Engineer: What surface of the target does this minibinder cover?

Analyst: A largely hydrophobic patch of helix, strand and loop on a putative quinol monooxygenase from Nocardia. All structures and binding outcomes here are computed, not measured.

Engineer: The target is: MSGIHHGPGSIHCLQAPHPVFGSRRDGIGEDRTFDEGVSVPYAVIARYRVAPEDTAVVRAALEKMRTHTLREPGNLLYILHTDPADPAIFTIYEQYADESGFEAHKNTPHFAEHILGTIFPRLTERVVSFGSVLD

The starting binder is: NHHRPSKREMLEMLEELFEIAEELLREVDEDDRYARDQLRRLLRLIERLIERIRRSDDDRSDAEIRNDVEMIELLIFFIEYIRELMRRSRHE

Here is the predicted structure of the unmutated complex.
């Protein structure tokens, strides 16, 4: 315990994501999961385009992201892809036990360092899609 | 009646975030080169998102709006990450 370091807040100083524009609070008391006894994974599909000269640095950052993300308790998989016709296009297929696992992922230090600090400034295009996994 | 932000509401939030980032850049220790670099990246990201949203059509899909909202939430987290970096630098 090192609170005497004027401690950087632990993880709890970075609260779970809160929707800035309100929609997330609307779920209190009204869980939209009606699969009694079974939840399905929450899927995230992210597509990034970069300038050709940034391809190597972005790929390296994504590989570091994969290493850290696979250790998150809420992550189920994190698969990196390139486009066979264009190495400057990356796709990341992600699954989380539920949506809160993805929200926690976005609040990790590795997300801030690699996604926000390294990858995002180099993106020319970013598209993200979400899904519930079908059996 | 759901809280789907308008283009104007998103731009107003982004302009506020830009002002916050500029203030942090004035506050950061000039010798803290990593935090200063991260703040310049943050300002660039905010500017690019403002430009993209200003150029977008008013008939944006729900998916496009969701992507923009998510990006704004990530920028808020990035600000907090940088504040933490600055606190650690002052106490190390």
């Amino acid at each position: 315990m090192s609170g005497i370091h004027h401690g950087p807040g632990s993880i709890h100083c970075l609260q779970a994501p809160h929707p800035v524009f309100g929609s997330r609070r609307d779920g209190i008391g009204e869980d939209r999961t009606f699969d009694e006894g079974v939840s399905v994974p929450y899927a995230v599909i992210a597509r990034y385009r970069v300038a050709p000269e940034d391809t190597a640095v972005v790929r390296a950052a994504l590989e570091k992201m994969r290493t850290h993300t696979l250790r998150e308790p809420g992550n189920l998989l994190y698969i990196l892809h390139t486009d066979p016709a264009d190495p400057a296009i990356f796709t990341i297929y992600e699954q989380y036990a539920d949506e809160s696992g993805f929200e926690a992922h976005k609040n990790t230090p590795h997300f801030a360092e690699h996604i926000l600090g390294t990858i995002f400034p180099r993106l020319t295009e970013r598209v993200v899609s979400f899904g519930s996994v079908l059996d | 009646n759901h809280h789907r932000p308008s283009k104007r509401e998103m731009l107003e939030m982004l302009e506020e975030l830009f002002e916050i980032a500029e203030e942090l850049l004035r506050e950061v220790d000039e010798d803290d080169r990593y935090a200063r670099d991260q703040l310049r990246r943050l300002l660039r990201l905010i500017e690019r998102l403002i430009e993209r949203i200003r150029r977008s059509d008013d008939d944006r899909s729900d998916a496009e709006i969701r992507n923009d909202v998510e990006m704004i939430e990530l920028l808020i987290f990035f600000i907090e990450y940088i504040r933490e970096l600055m606190r650690r630098s002052r106490h190390e």

Take R41Y with R66F. Binding up, down or flat?

Analyst: Binder Arg41 hydrogen-bonds to the target's Gly117 backbone and touches Pro121; Arg66 rests on target Phe130. The prediction is down, with no reliable pose. Rigid rings may fit poorly here, but neither swap is isolated.

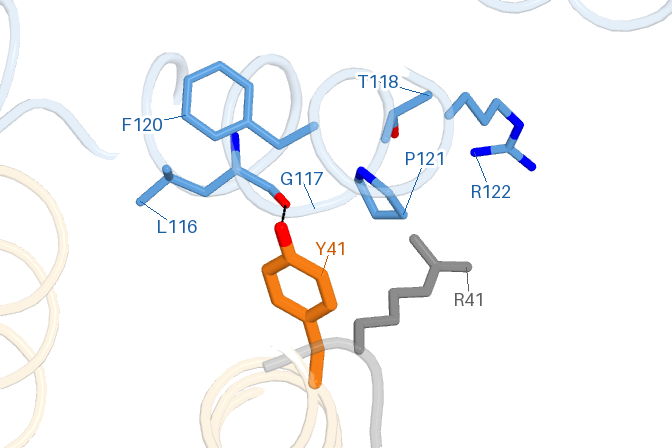
R41Y near target Gly117 and Pro121, with the old side chain gray, the new orange and target residues blue. In every panel, a dashed line is a polar contact in that particular model; only those that persist from model to model count as bonds in the text.

Engineer: Can you tell me whether F77L damages the interface?

Analyst: Phe77, in the binder's third helix, touches target Leu14, Asn107 and Ala112. No, binding likely benefits, and this becomes the current lead. Leucine lies against target Lys106, and binder Tyr81 gains target Glu113. The smaller side chain may let the helix settle differently.

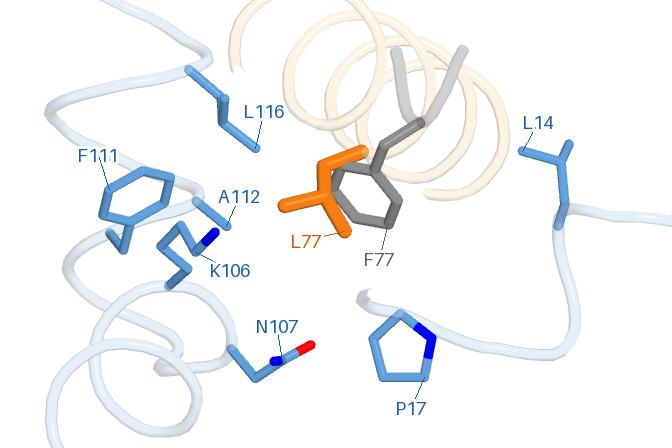
F77L near target Leu14, Lys106 and Ala112.

Engineer: How's binding affected by L74K?

Analyst: Binder Leu74 sits among target Phe111, Leu116 and Phe120. Very negatively, in the prediction, with no dependable pose. Burying a charge among these hydrophobic residues is probably costly.

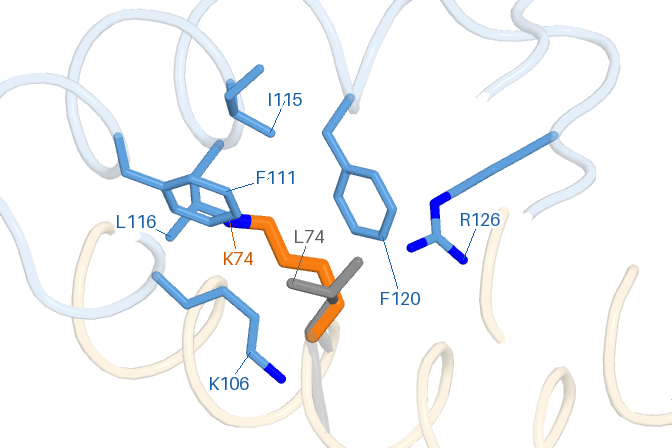
L74K laid onto the earlier pose, near target Phe111, Leu116 and Phe120.

Engineer: I'm deciding whether to order L75F with L77F. Better or worse than the current lead?

Analyst: Binder Leu75 touches target Phe120, and Leu77 touches Lys106. Much worse; predicted binding drops and the pose is uncertain. This undoes the favorable F77L, and a second ring may add crowding.

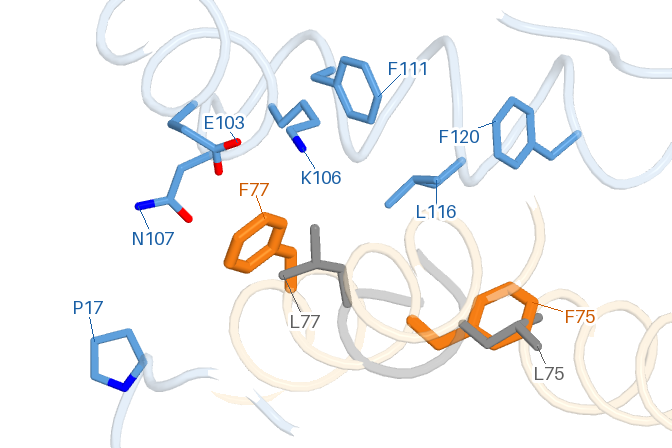
L77F and L75F near target Lys106 and Phe120.

Engineer: Does the binder do better with R41E and R66N?

Analyst: Its Arg41 touches target Pro121, close to the like-charged Arg122, and its Arg66 touches Phe130. No, it is predicted to do worse. Glu41 keeps Pro121, but Asn66 loses Phe130, and binder Gln38 loses a hydrogen bond to target Gly117. Those losses may outweigh any relief of repulsion.

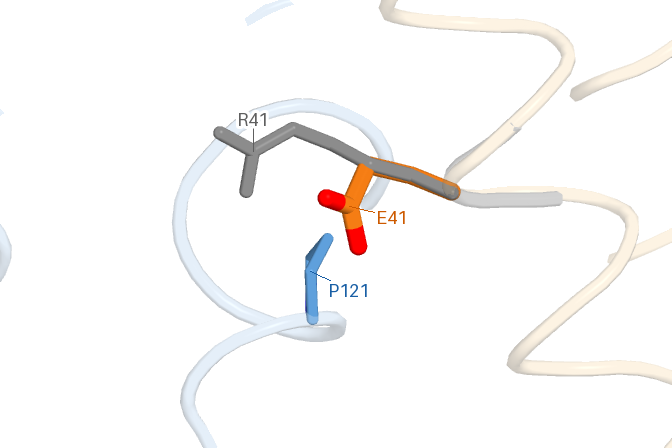
R41E near target Pro121, with the old binder laid onto the new pose.

Engineer: L24V with E73Q: up, down or flat?

Analyst: Binder Leu24 has no steady contact, and Glu73 grazes target His18, Pro19, Val20 and Lys106. Predicted binding is flat. Val24 stays off the interface and Gln73 only brushes it. The shifted binder trades some contacts, including two with target Phe21, for one with Arg126.

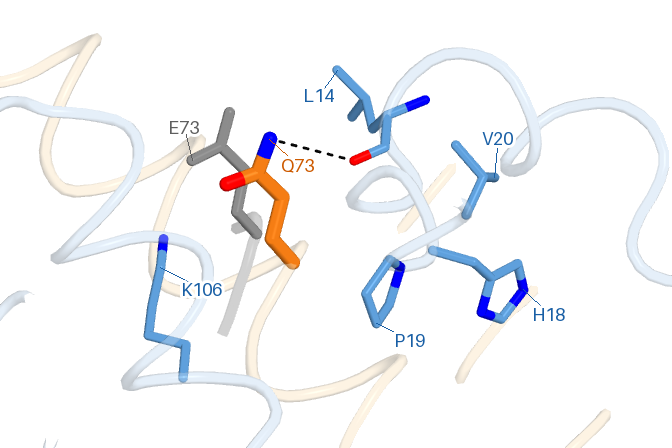
E73Q near target His18, Val20 and Lys106.

Engineer: Would P5M with Y81V damage the interface?

Analyst: Binder Pro5 touches target Phe21; Tyr81 covers target Ala112 and Glu113. Yes, binding likely suffers badly, and no convincing pose emerges. Valine may be too short to replace the ring, though P5M could contribute.

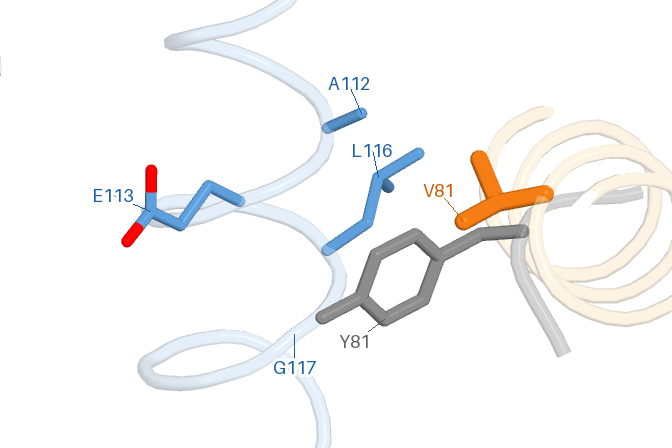
Y81V near target Ala112 and Glu113.

Engineer: How's binding affected by E70S with I76T?

Analyst: Binder Glu70 forms salt bridges with target Lys106 and Arg126 and touches Phe130; Ile76 touches target Leu14 and Val20. Very positively, as modelled, making this the current lead. Ser70 hydrogen-bonds to Arg126 and keeps Phe130, while Thr76 leaves the interface. Binder Leu74 gains target Arg126, and Leu77 gains Leu116. The pair may allow a snugger fit, worth more than the salt bridges.

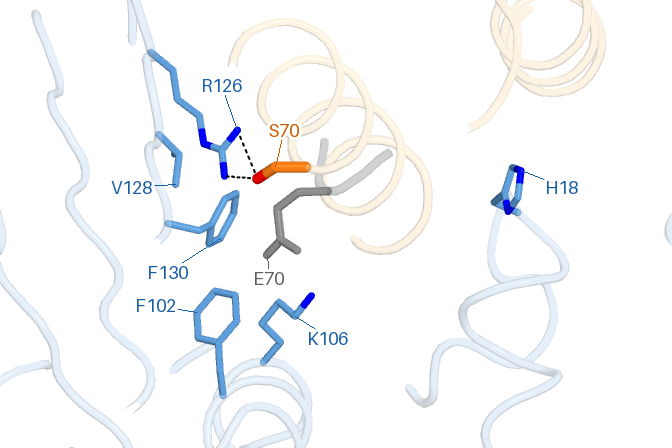
E70S near target Lys106, Arg126 and Phe130.

Engineer: If I order F78M with R83F, do I get better or worse binding?

Analyst: Binder Phe78 lies on target Leu116, Phe120 and Pro121; Arg83 has no steady partner. Far worse, by prediction. Phe83 reaches target Ile11, but Met78 and binder Leu74 both lose Leu116. Loosening that hydrophobic cluster is a plausible cause.

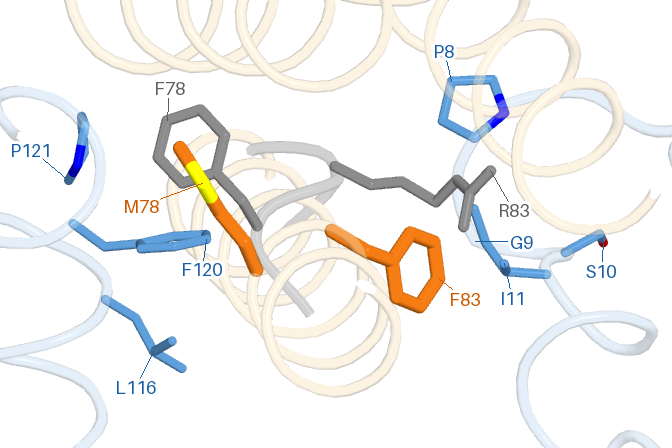
F78M and R83F near target Ile11, Leu116 and Phe120.

Engineer: Does it bind better with L74V?

Analyst: Binder Leu74 now touches target Phe111, Leu116, Phe120 and Arg126. No, predicted binding is much worse. Valine retains only Phe120, apparently lacking the reach needed in this pose.

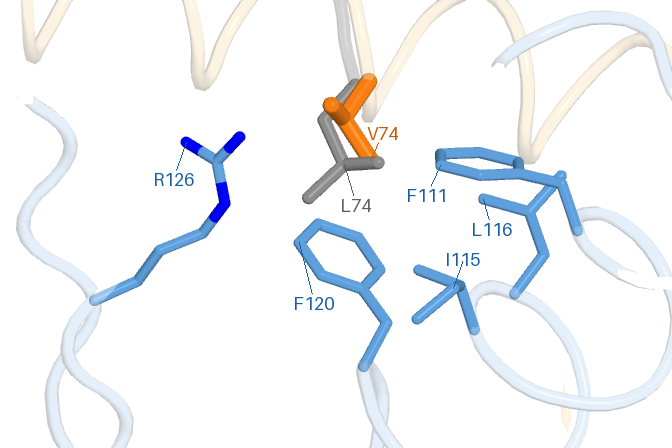
L74V near target Phe111, Leu116, Phe120 and Arg126.

Engineer: Up, down or flat after N1V and M13F?

Analyst: Binder Asn1 skims target Phe21 and Glu99, and Met13 has no lasting contact. Flat is the prediction. Val1 finds no partner, while Phe13 meets target His18, perhaps too peripheral to matter.

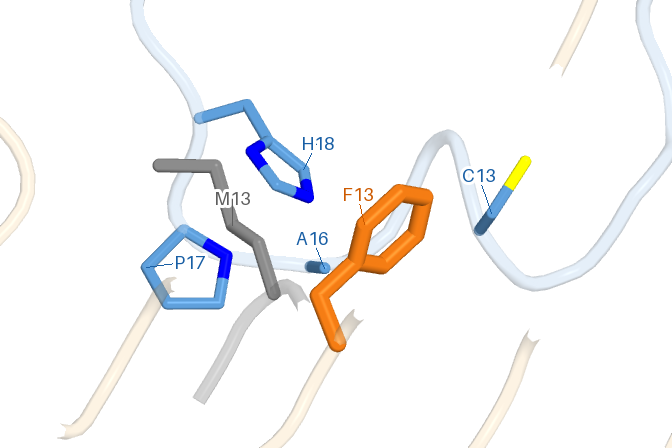
M13F near target Pro17 and His18.

Engineer: Can you say whether E16R with I72V harms the interface?

Analyst: Neither binder residue steadily touches the target. Yes, binding likely suffers. The replacements make no steady contact either, and although the pose shifts, the contacts don't explain the drop.

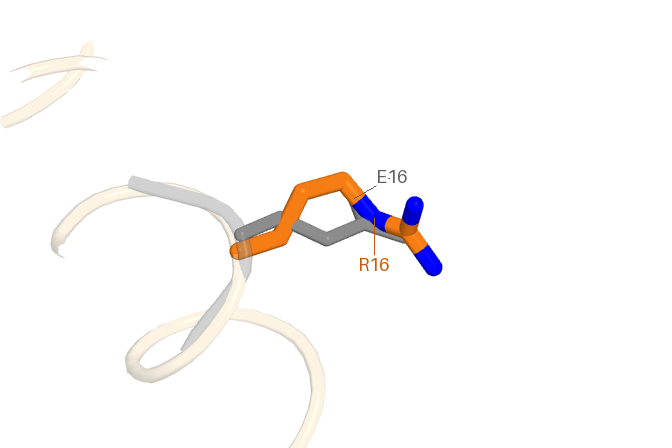
E16R, with the old binder laid onto the new pose and no target residue close enough to draw.

Engineer: How do I72M and Y81P affect binding?

Analyst: Binder Ile72 is off the interface; Tyr81 covers target Ala112, Leu116 and Gly117. Very negatively, in the model, which finds no trustworthy pose. Proline removes the ring and tends to break helices, making it the likelier cause.

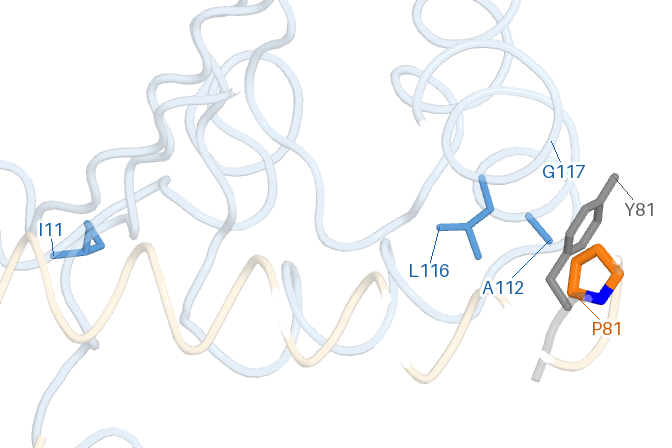
Y81P near target Ala112, Leu116 and Gly117.

Engineer: I'm considering ordering R66M with E73D. Better or worse?

Analyst: Binder Arg66 touches target Phe130. Glu73 touches target Phe21 and pairs with Lys106, but sits near the like-charged Glu103. Better; predicted binding improves, and this becomes the current lead. Met66 keeps Phe130 without carrying a charge, and the shorter Asp73 keeps the salt bridge while avoiding Glu103. Either could explain the gain.

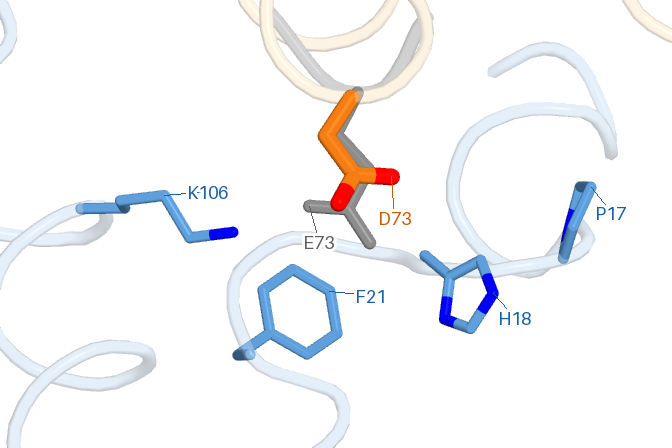
E73D near target Phe21 and Lys106.

Engineer: Is binding better with Q38N and S89A?

Analyst: Gln38, in the binder's second helix, touches target Pro121; Ser89 has no steady contact. No, it is predicted to be far worse. Asn38 keeps Pro121. Binder Arg41 loses its hydrogen bond to the target's Phe120 backbone, but other contacts form, so the size of the drop is unexplained.

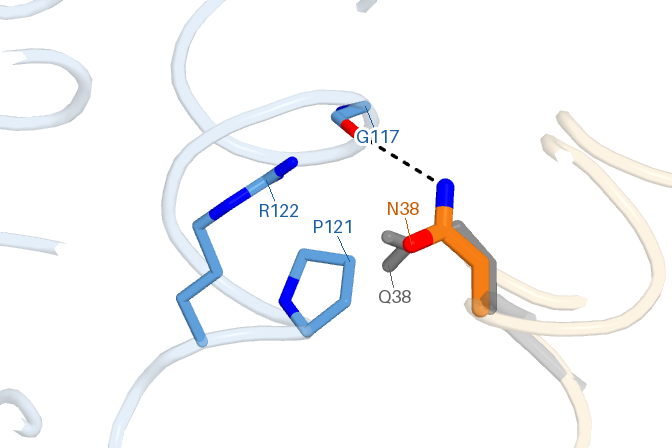
Q38N near target Pro121, with the old binder laid onto the new pose.

Engineer: And Q38N with L74V: up, down or flat?

Analyst: Binder Gln38 touches target Pro121, and Leu74 touches Phe111, Phe120 and Arg126. Flat, as computed, although each swap appeared in a much poorer mutant. Asn38 keeps Pro121; Val74 loses only Phe111, and binder Leu75 and Phe78 gain contacts. Valine's cost seems to depend on its surroundings. The current lead stays.

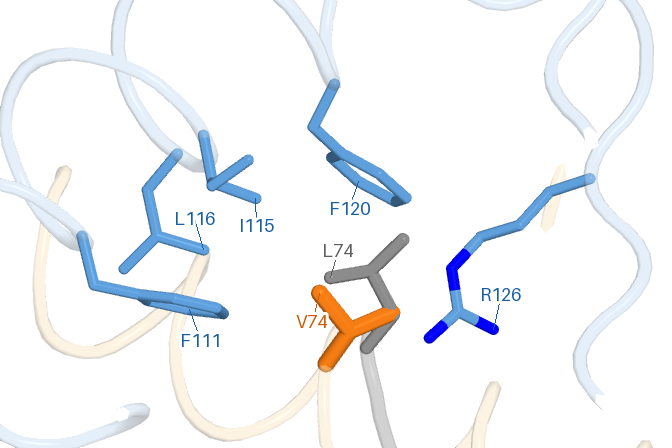
L74V near target Phe111, Phe120 and Arg126.

Engineer: Does M71F damage the interface?

Analyst: Binder Met71 rests on target Phe120. Yes, binding likely suffers severely, with no credible pose. A rigid ring probably cannot fit where flexible methionine does.

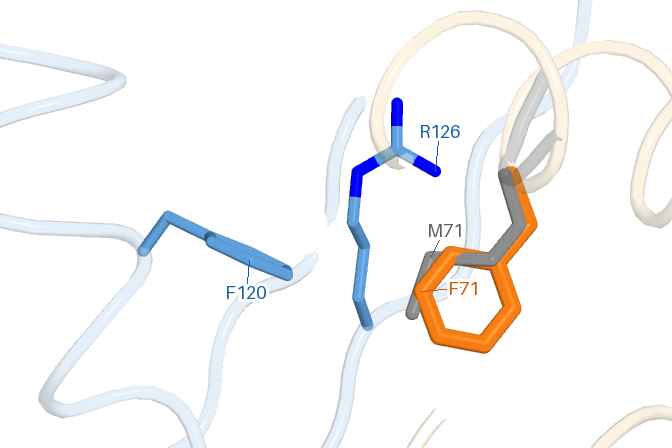
M71F laid onto the earlier pose, near target Phe120 and Arg126.

Engineer: Which design comes out best?

Analyst: The one carrying F77L, E70S, I76T, R66M and E73D. It has a confidently modelled interface and is predicted to bind far better than the start: NHHRPSKREMLEMLEELFEIAEELLREVDEDDRYARDQLRRLLRLIERLIERIRRSDDDRSDAEIMNDVSMIDLLTLFIEYIRELMRRSRHE

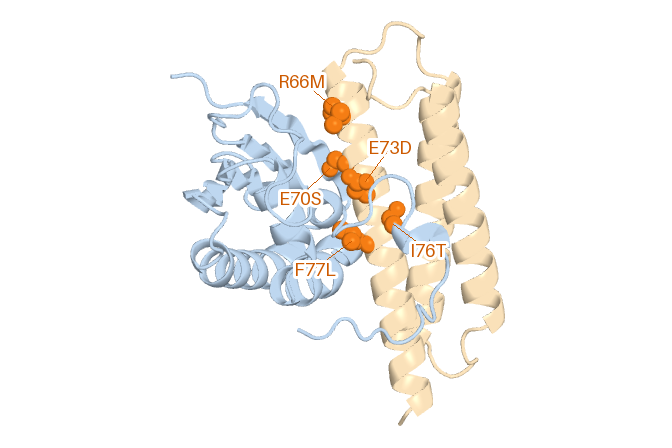
The final complex, with the target pale blue, the binder pale orange and changed side chains as orange spheres.

Engineer: So what does this target want from a binder?

Analyst: The predictions favor a hydrophobic helix face against target Phe111, Leu116 and Phe120: flexible Met71, Leu74, leucine over phenylalanine at 77, and aromatic rings at 78 and 81. Around it, they favor binder Met66 on target Phe130, a small Ser70 bonding to target Arg126, and Asp73 pairing with target Lys106. Binder Arg41 and Asn67 add hydrogen bonds to the target's backbone. Several of these preferences rest on paired swaps, so they are tentative. The predictions argue against a charge at binder position 74, a ring at 71 and probably proline at 81, while shortening Leu74 is tolerated in only one setting.